Researcher: The starting design is a 77-residue minibinder against a DinB-like domain-containing protein from Micrococcaceae.

Target: MDQTGAMDATDILTDLARRPLDQLDLFWGEVHPTRLNAHPGGHPNSIAWLVWHAGRETDAQVAALAGVEETWTAGDWPGRFGPTVPAEGHGFGHSSAEARAVVVTDKGLLRDYLAAVTGAATGYLGRLRSDDLGVVVDEGWHPPVTRGARLVSIFADALQHVGQAAYVAGMPDGD

Starting binder: SFSEEEKERLRERFAELAENHAEQRGPFTGSPKQDNSRAWLMAERVKREFGIDSDGFPELLRVLVEFLEENDLLARI

Co-folded model of the target and the binder:
Amino acid sequence: MDQTGAMDATDILTDLARRPLDQLDLFWGEVHPTRLNAHPGGHPNSIAWLVWHAGRETDAQVAALAGVEETWTAGDWPGRFGPTVPAEGHGFGHSSAEARAVVVTDKGLLRDYLAAVTGAATGYLGRLRSDDLGVVVDEGWHPPVTRGARLVSIFADALQHVGQAAYVAGMPDGD
Amino acid sequence: SFSEEEKERLRERFAELAENHAEQRGPFTGSPKQDNSRAWLMAERVKREFGIDSDGFPELLRVLVEFLEENDLLARI
Repeated sequence: MDQTGAMDATDILTDLARRPLDQLDLFWGEVHPTRLNAHPGGHPNSIAWLVWHAGRETDAQVAALAGVEETWTAGDWPGRFGPTVPAEGHGFGHSSAEARAVVVTDKGLLRDYLAAVTGAATGYLGRLRSDDLGVVVDEGWHPPVTRGARLVSIFADALQHVGQAAYVAGMPDGD
Repeated sequence: SFSEEEKERLRERFAELAENHAEQRGPFTGSPKQDNSRAWLMAERVKREFGIDSDGFPELLRVLVEFLEENDLLARI
């Protein structure tokens, strides 16, 4: 990046990639550990599930784009989270029972994982040029999906899930 | 490539997963036309469940996208 302060598309994507962790940090200190796995309103997606899912979906897809091992496996995050968190998968398509089975007792571990994933994502983005963003990565769509479009979708989805976690965290005590 | 019978089994599984997602959704969880990352995740889960190798993943994702388009589900995942 030159010294004139010009921003390119990869800088913009890097800002977006950081927003899920930035949003988490706005409220994470206020989340009591006893609420982490609560199901207010009876909803199967706990705060823990939402944050874990945001990390997992970002991790799996960025790793696939980069052609590298997921942060999850490379750092033995399944071993660190323990047996109440799935060793495989990312949570999309979970039944109510599957979602409820995800239990995280270490609040700091959730943040640490999302931070590690965010670092891997921004590292990947730092190795891209703007021209790389126009490259087609998925021919199944009409129009085909470019690398840039995929990355926007990945990070926006993660941000939505952390936003949902923030909403749950702001709900009255319950469930 | 997948046979028509295999595609029907895939579509049945996609419908189940879409139904699970709908049951868990909060308000306005769908995203118009650019929610391709969620489709990727759905396809990746089915890939693992059906033992489809990486060579089959592009066709699997194409079958999924066609299913979502045919059933007007793109905005709902």

How does it sit?

Modeller: The structures and binding outcomes here are all computer predictions, not measurements. The binder's second helix supplies most of the interface, with Trp40 and Leu41 against the target helix carrying Gln61, and Asn36 and Ser37 against the one carrying Arg150 and Ser153. Its first helix lies along the target loop around Phe92 and Gly93, and its third meets another target loop at Gly140 and Trp141. This design is the reference until a better one replaces it.

Researcher: How does Arg38Glu, in the binder's second helix, look for binding?

Modeller: Very poor; predicted binding deteriorates sharply. Arg38 rests against target Phe92, forms a salt bridge with Asp157 and hydrogen-bonds to Gln160. With glutamate, the binder has no reliable placement. Putting a negative charge near Asp157 plausibly turns attraction into repulsion.

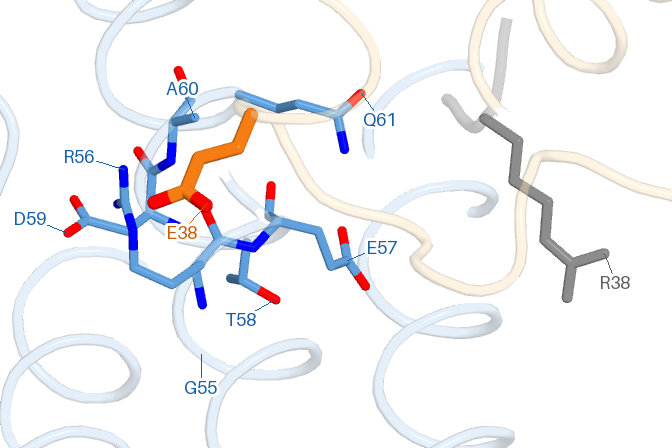
Arg38Glu overlaid on the earlier pose near target residues Gly55 to Gln61, with the old side chain gray, the new one orange and the target blue. These views use one predicted model apiece and draw its polar contacts as dashes; the text goes by what most predictions agree on, which may be fewer bonds.

Researcher: After Lys33Ile, in the same helix, how well does the binder bind?

Modeller: Probably far less well than before. Lys33 has no lasting contact with the target, yet the isoleucine design finds no convincing pose. The contacts don't explain this, though a beta-branched residue might disturb the binder's local shape.

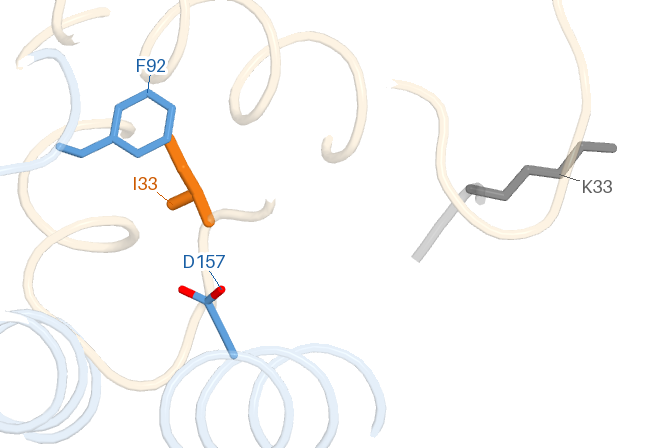
Lys33Ile overlaid on the earlier pose, with target Phe92 and Asp157.

Researcher: Is Val65Ala, in the third helix, an upgrade over the reference?

Modeller: Yes, it's a predicted upgrade, and becomes the reference. Valine leans on target Gly140 and Trp141, whereas alanine only grazes Gly140. Elsewhere, binder Arg25 gains contacts with target Asn45 and Trp49, and binder Phe28 meets target Phe92, although Arg38 loses it. Removing valine may let the binder settle more favorably overall.

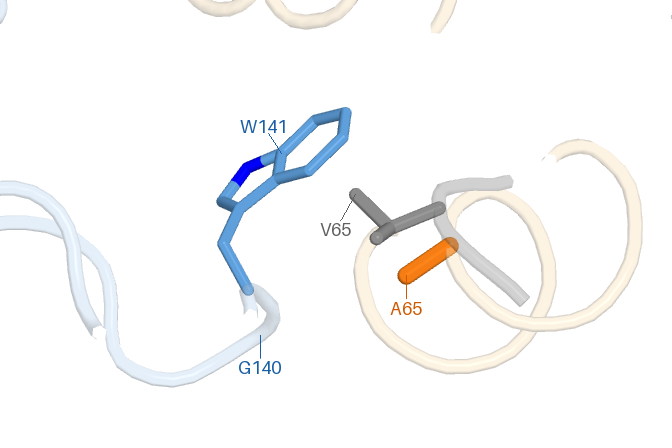
Val65Ala beside target Gly140 and Trp141.

Researcher: Do Arg45His and Arg48Lys together, in the second helix, render the binder less effective?

Modeller: Yes, less effective in the prediction. Arg45 hydrogen-bonds to the backbone of target Phe92 and Gly93 and pairs with Glu98; the shorter histidine merely brushes His90. At position 48, lysine forms a salt bridge with target Glu88, where arginine only skims Gly89 and His90. Losing Arg45's network is the likelier cause, but the substitutions aren't separated.

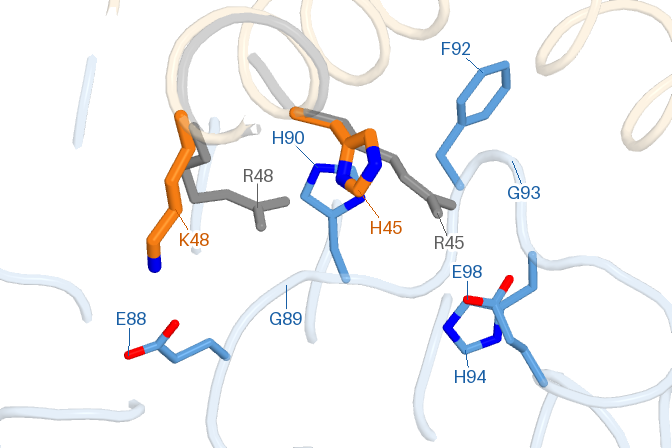
Arg45His and Arg48Lys with target Glu88, His90, Phe92, Gly93 and Glu98.

Researcher: Would Leu17Ala, in the first helix, strengthen the binder's grip?

Modeller: No, it is expected to weaken the grip greatly. Leucine covers target Gly93, which alanine hardly reaches, and binder Arg25 also loses target Asn45 and Trp49. Glycine has no side chain, so a close fit there probably depends on the binder supplying the bulk.

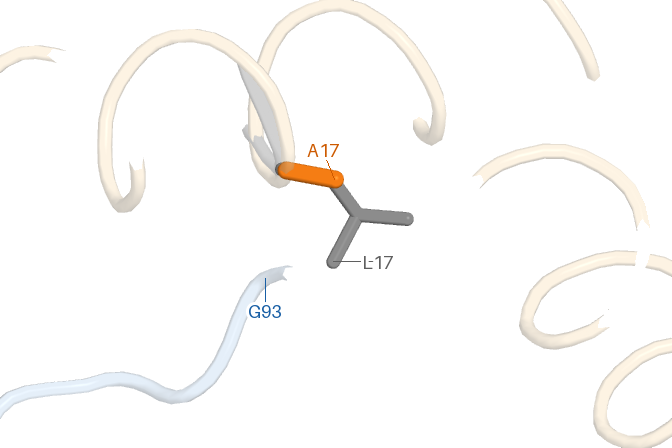
Leu17Ala next to target Gly93.

Researcher: How does Ala65Tyr, back in the third helix, look for binding?

Modeller: Promising: predicted binding improves, and this becomes the reference. Where alanine scarcely meets target Gly140, tyrosine lies against Asp138, Gly140 and Trp141 and hydrogen-bonds to Asp138 and Trp141. Binder Asp35 also reaches that tryptophan, while hydrogen bonds to target Ser153 rearrange. Since alanine beats valine, size alone isn't the explanation; a flat ring with a polar tip seems to suit this loop.

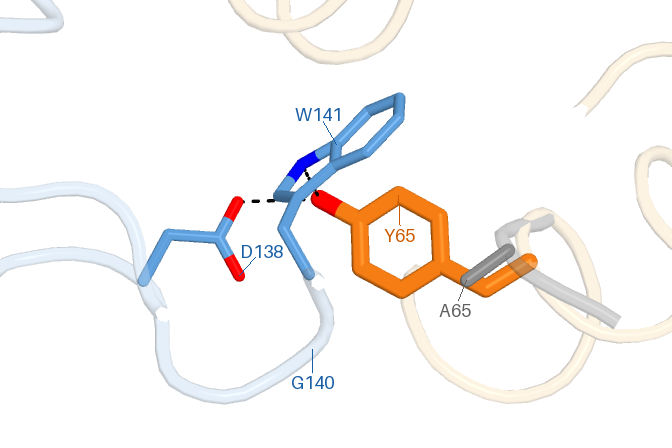
Ala65Tyr with target Asp138, Gly140 and Trp141.

Researcher: After Asn36Leu, in the second helix, how well does it bind?

Modeller: Probably less well than before. Asparagine nestles against target Trp141, Val145 and Arg150 and hydrogen-bonds to the arginine. Leucine keeps Trp141 and Val145 and adds Ala149 and Ser153, but gives up Arg150. Binder Gln24 and Arg25 also lose their bonds to target Asn45. The added nonpolar contact apparently doesn't compensate.

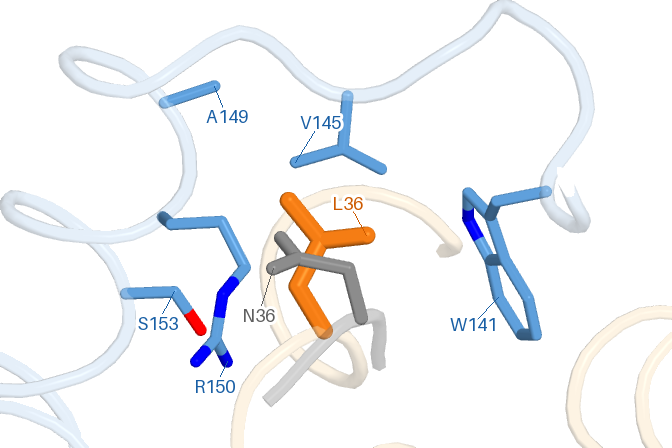
Asn36Leu among target Trp141, Val145, Ala149, Arg150 and Ser153.

Researcher: Is Asn36Tyr an upgrade over the reference?

Modeller: No, it's a predicted downgrade. Tyrosine touches the same target residues as leucine and, despite its hydroxyl, also misses the bond to Arg150. Both designs lose the contact between binder Asn20 and target Gly93 too. Together they suggest that this site prefers a compact polar group able to engage the arginine.

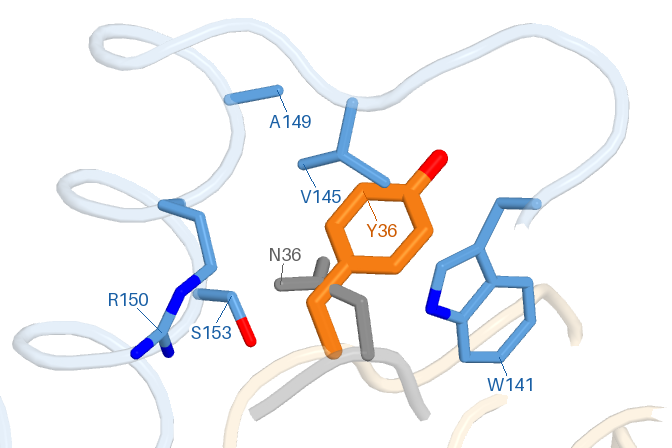
Asn36Tyr among target Trp141, Val145, Ala149, Arg150 and Ser153.

Researcher: Does Pro32Ser, near the start of the second helix, render the binder less effective?

Modeller: No; it is modelled as about equally effective, so the reference keeps proline. Both residues sit against target Trp141, which suggests that this contact doesn't require proline's rigid ring.

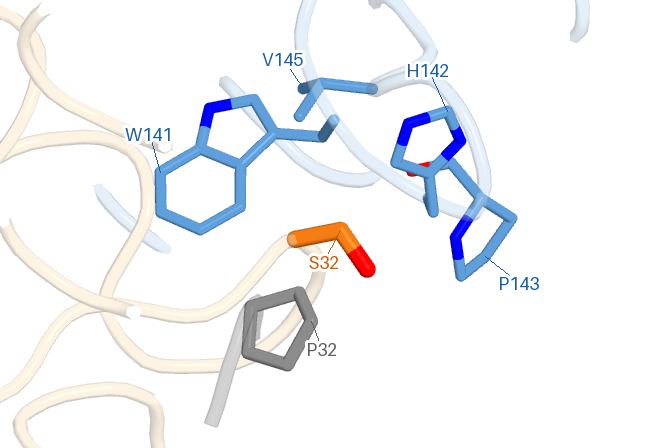
Pro32Ser beside target Trp141, His142, Pro143 and Val145.

Researcher: Would Glu44Leu, further along that helix, strengthen the grip?

Modeller: No, it weakens the predicted grip. Glutamate hydrogen-bonds to target His90, while leucine makes only glancing contact with His90 and Ala60. Binder Trp40 also loses touch with target Ala60. A nonpolar side chain may be poorly suited here when it finds so little to bury itself against.

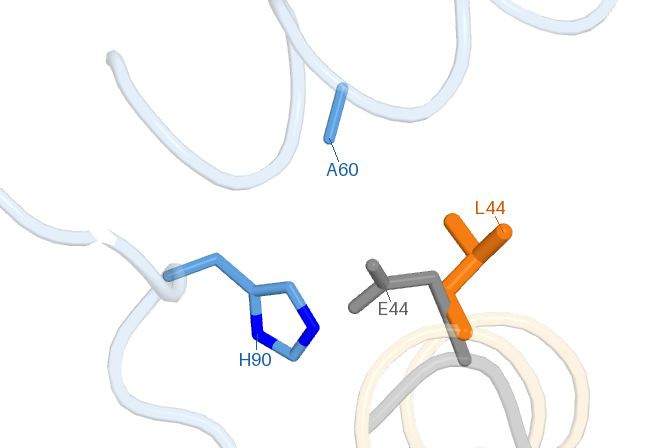
Glu44Leu with target Ala60 and His90.

Researcher: How does Leu17Glu, in the first helix, look for binding?

Modeller: Very poor; computed binding falls steeply. Leucine lies over target Gly93, and with glutamate no dependable pose emerges. Alanine and glutamate both fare badly, so the site seems to need bulk that is also nonpolar.

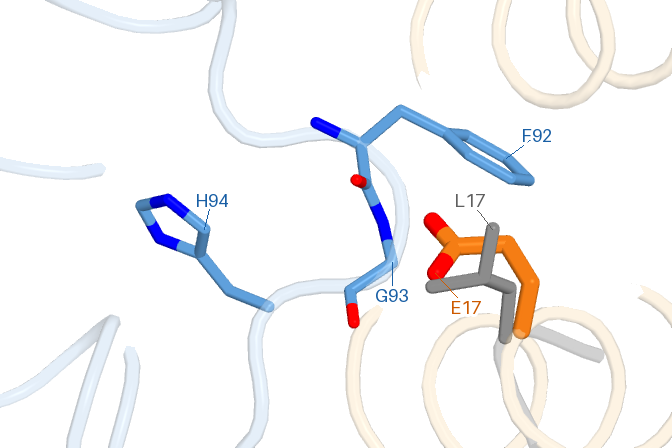
Leu17Glu overlaid on the earlier pose, with target Phe92, Gly93 and His94.

Researcher: After Glu44Lys, how well does the binder bind?

Modeller: Probably about as well as before, and the reference keeps glutamate. Lysine gives up the hydrogen bond to target His90 and only brushes that residue. So neither the bond nor the negative charge appears essential, and leucine's problem is more likely its nonpolar character or branched shape.

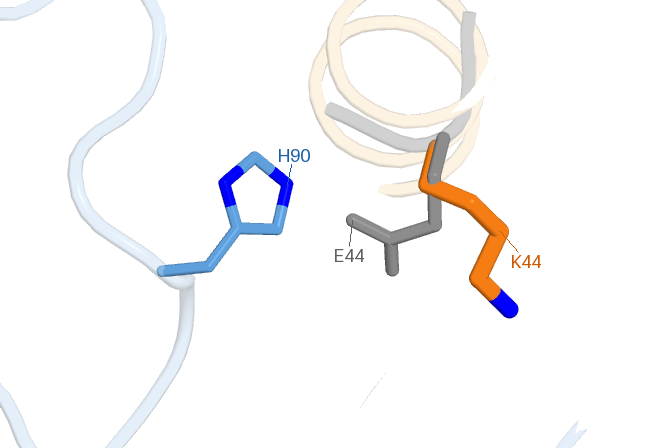
Glu44Lys next to target His90.

Researcher: Are Pro32Asn and Glu44Val together an upgrade over the reference?

Modeller: No, they're a predicted downgrade. Asparagine loses proline's contact with target Trp141, and valine trades the His90 hydrogen bond for a faint touch. Valine would fit the idea that position 44 dislikes branched nonpolar residues, but either substitution could be responsible.

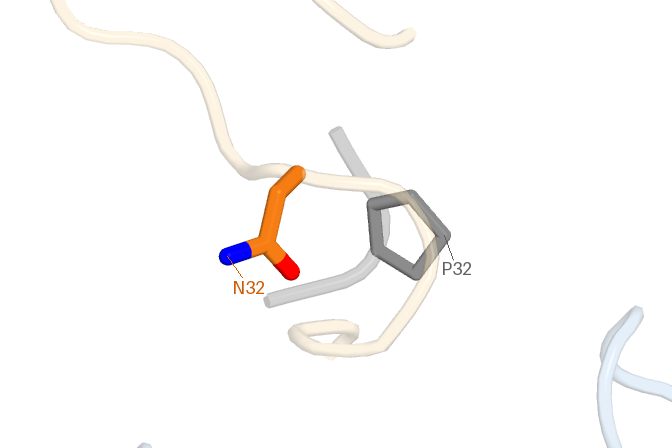
Pro32Asn with the old binder overlaid on the new pose and no target residue near enough to draw.

Researcher: Does Ser37Thr, in the second helix, render the binder less effective?

Modeller: Yes, it is expected to be less effective. Serine fits against target Ser153 and Ile154 and hydrogen-bonds to Ser153. Threonine still touches Ser153 but loses the bond and Ile154, and binder Pro32 slips off target Trp141. The extra methyl group may be too much for a close fit between helices.

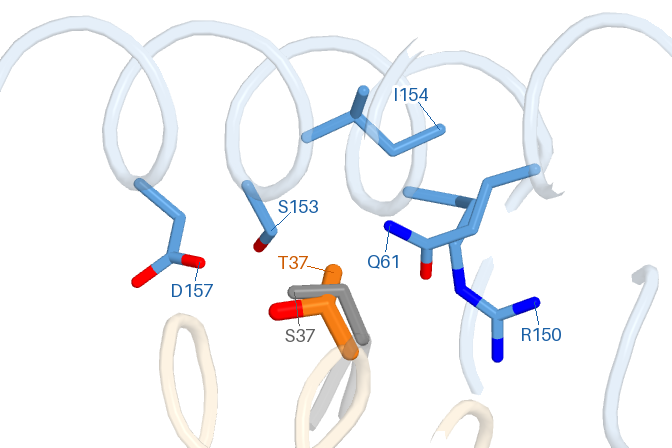
Ser37Thr with target Gln61, Arg150, Ser153, Ile154 and Asp157.

Researcher: Would Arg48Asp, in the same helix, strengthen the grip?

Modeller: No, it greatly weakens the modelled grip. In the current reference, Arg48 lies against target Glu88, whereas aspartate makes no consistent contact. Binder Arg25 also loses target Asn45 and Trp49. A negative charge near Glu88 is probably unfavorable, consistent with the salt bridge that lysine forms from this position.

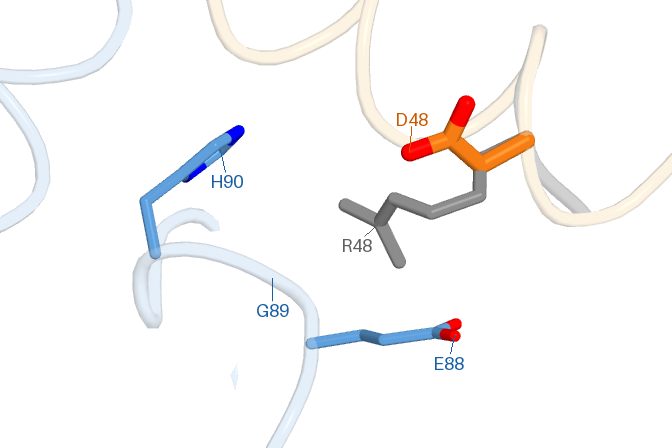
Arg48Asp near target Glu88, Gly89 and His90.

Researcher: How do Gln24Asn and Arg25Glu together, in the first helix, look for binding?

Modeller: Promising: predicted binding improves, and both enter the reference. Asparagine keeps glutamine's contacts with target His43, Pro44 and the His94 backbone, but drops its bond to Asn45. Glutamate, like arginine, touches target Trp49 and hydrogen-bonds to Asn45, while exchanging a bond to Gln164 for one to His161. A carboxylate can accept hydrogen bonds from asparagine and histidine, which may explain the gain, but neither substitution can be credited alone.

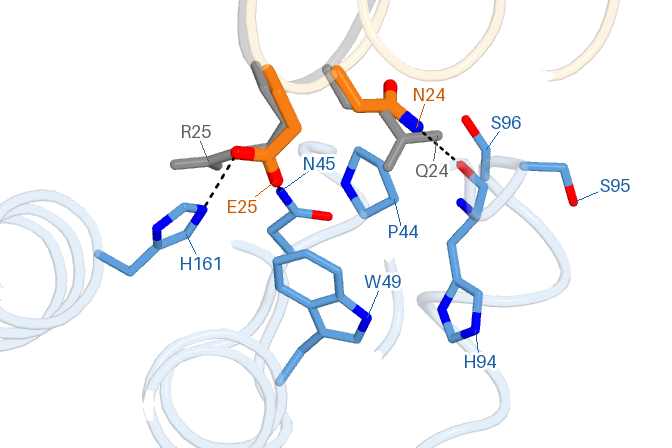
Gln24Asn and Arg25Glu with target Pro44, Asn45, Trp49, His94 and His161.

Researcher: After Asn71Arg, in the third helix, how well does it bind?

Modeller: Probably about as well as before, so asparagine stays. Neither side chain holds a contact with the target, which likely explains the indifference.

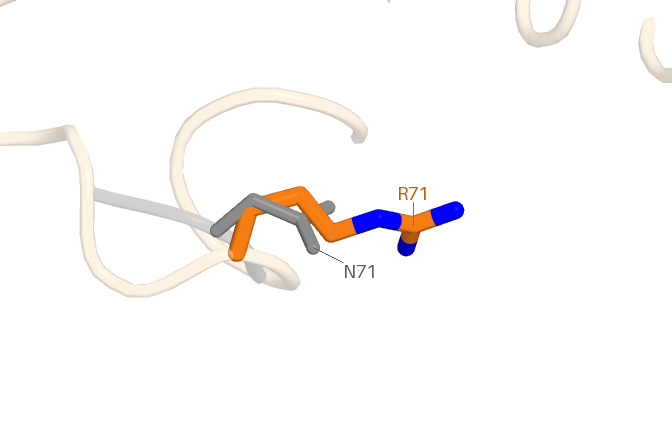
Asn71Arg, with no target residue near enough to draw.

Researcher: Which design is best overall?

Modeller: The one carrying Gln24Asn, Arg25Glu and Val65Tyr, the last reached by way of alanine. It is predicted to bind far better than the starting design, with a confidently modelled interface.

Final binder: SFSEEEKERLRERFAELAENHAENEGPFTGSPKQDNSRAWLMAERVKREFGIDSDGFPELLRVLYEFLEENDLLARI

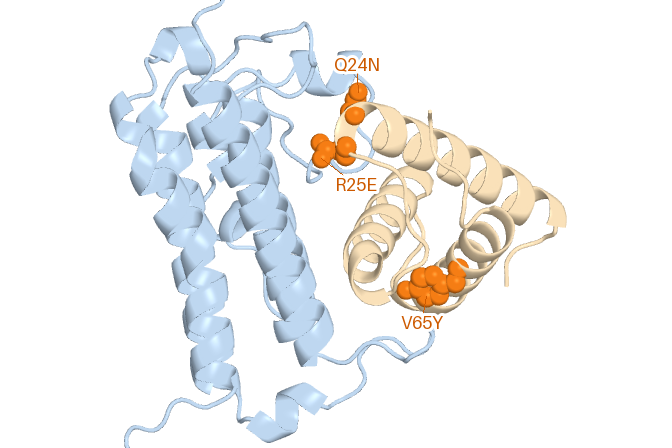
The final complex, with the target pale blue, the binder pale orange and side chains that differ from the start as orange spheres.

Researcher: What does this target want from a binder?

Modeller: The predictions favor nonpolar bulk at binder position 17 over target Gly93, and tyrosine at 65 against the target's Asp138 to Trp141 loop. Between the helices they favor compact polar residues, with binder Asn36 engaging target Arg150 and binder Ser37 beside target Ser153. Asn24 and Glu25 are favored as a pair, facing the target's Asn45 loop and His161.

They also favor keeping the binder's arginines at 38 and 48, although the final pose shows Arg38 against target Phe92 without its original salt bridge, and Arg48 without a firm contact. Arg45 is probably worth keeping for its bonds to the target's Phe92 and Gly93 backbone and to Glu98. Binder Trp40 and Leu41 remain central to the interface, but no substitution tests them. Position 32 tolerates serine, 44 lysine and 71 arginine.

The changes to avoid, as predicted, are acidic residues at 17, 38 or 48, alanine at 17, larger side chains at 36 or 37, leucine at 44, and isoleucine at 33, even though the starting lysine there makes no lasting contact.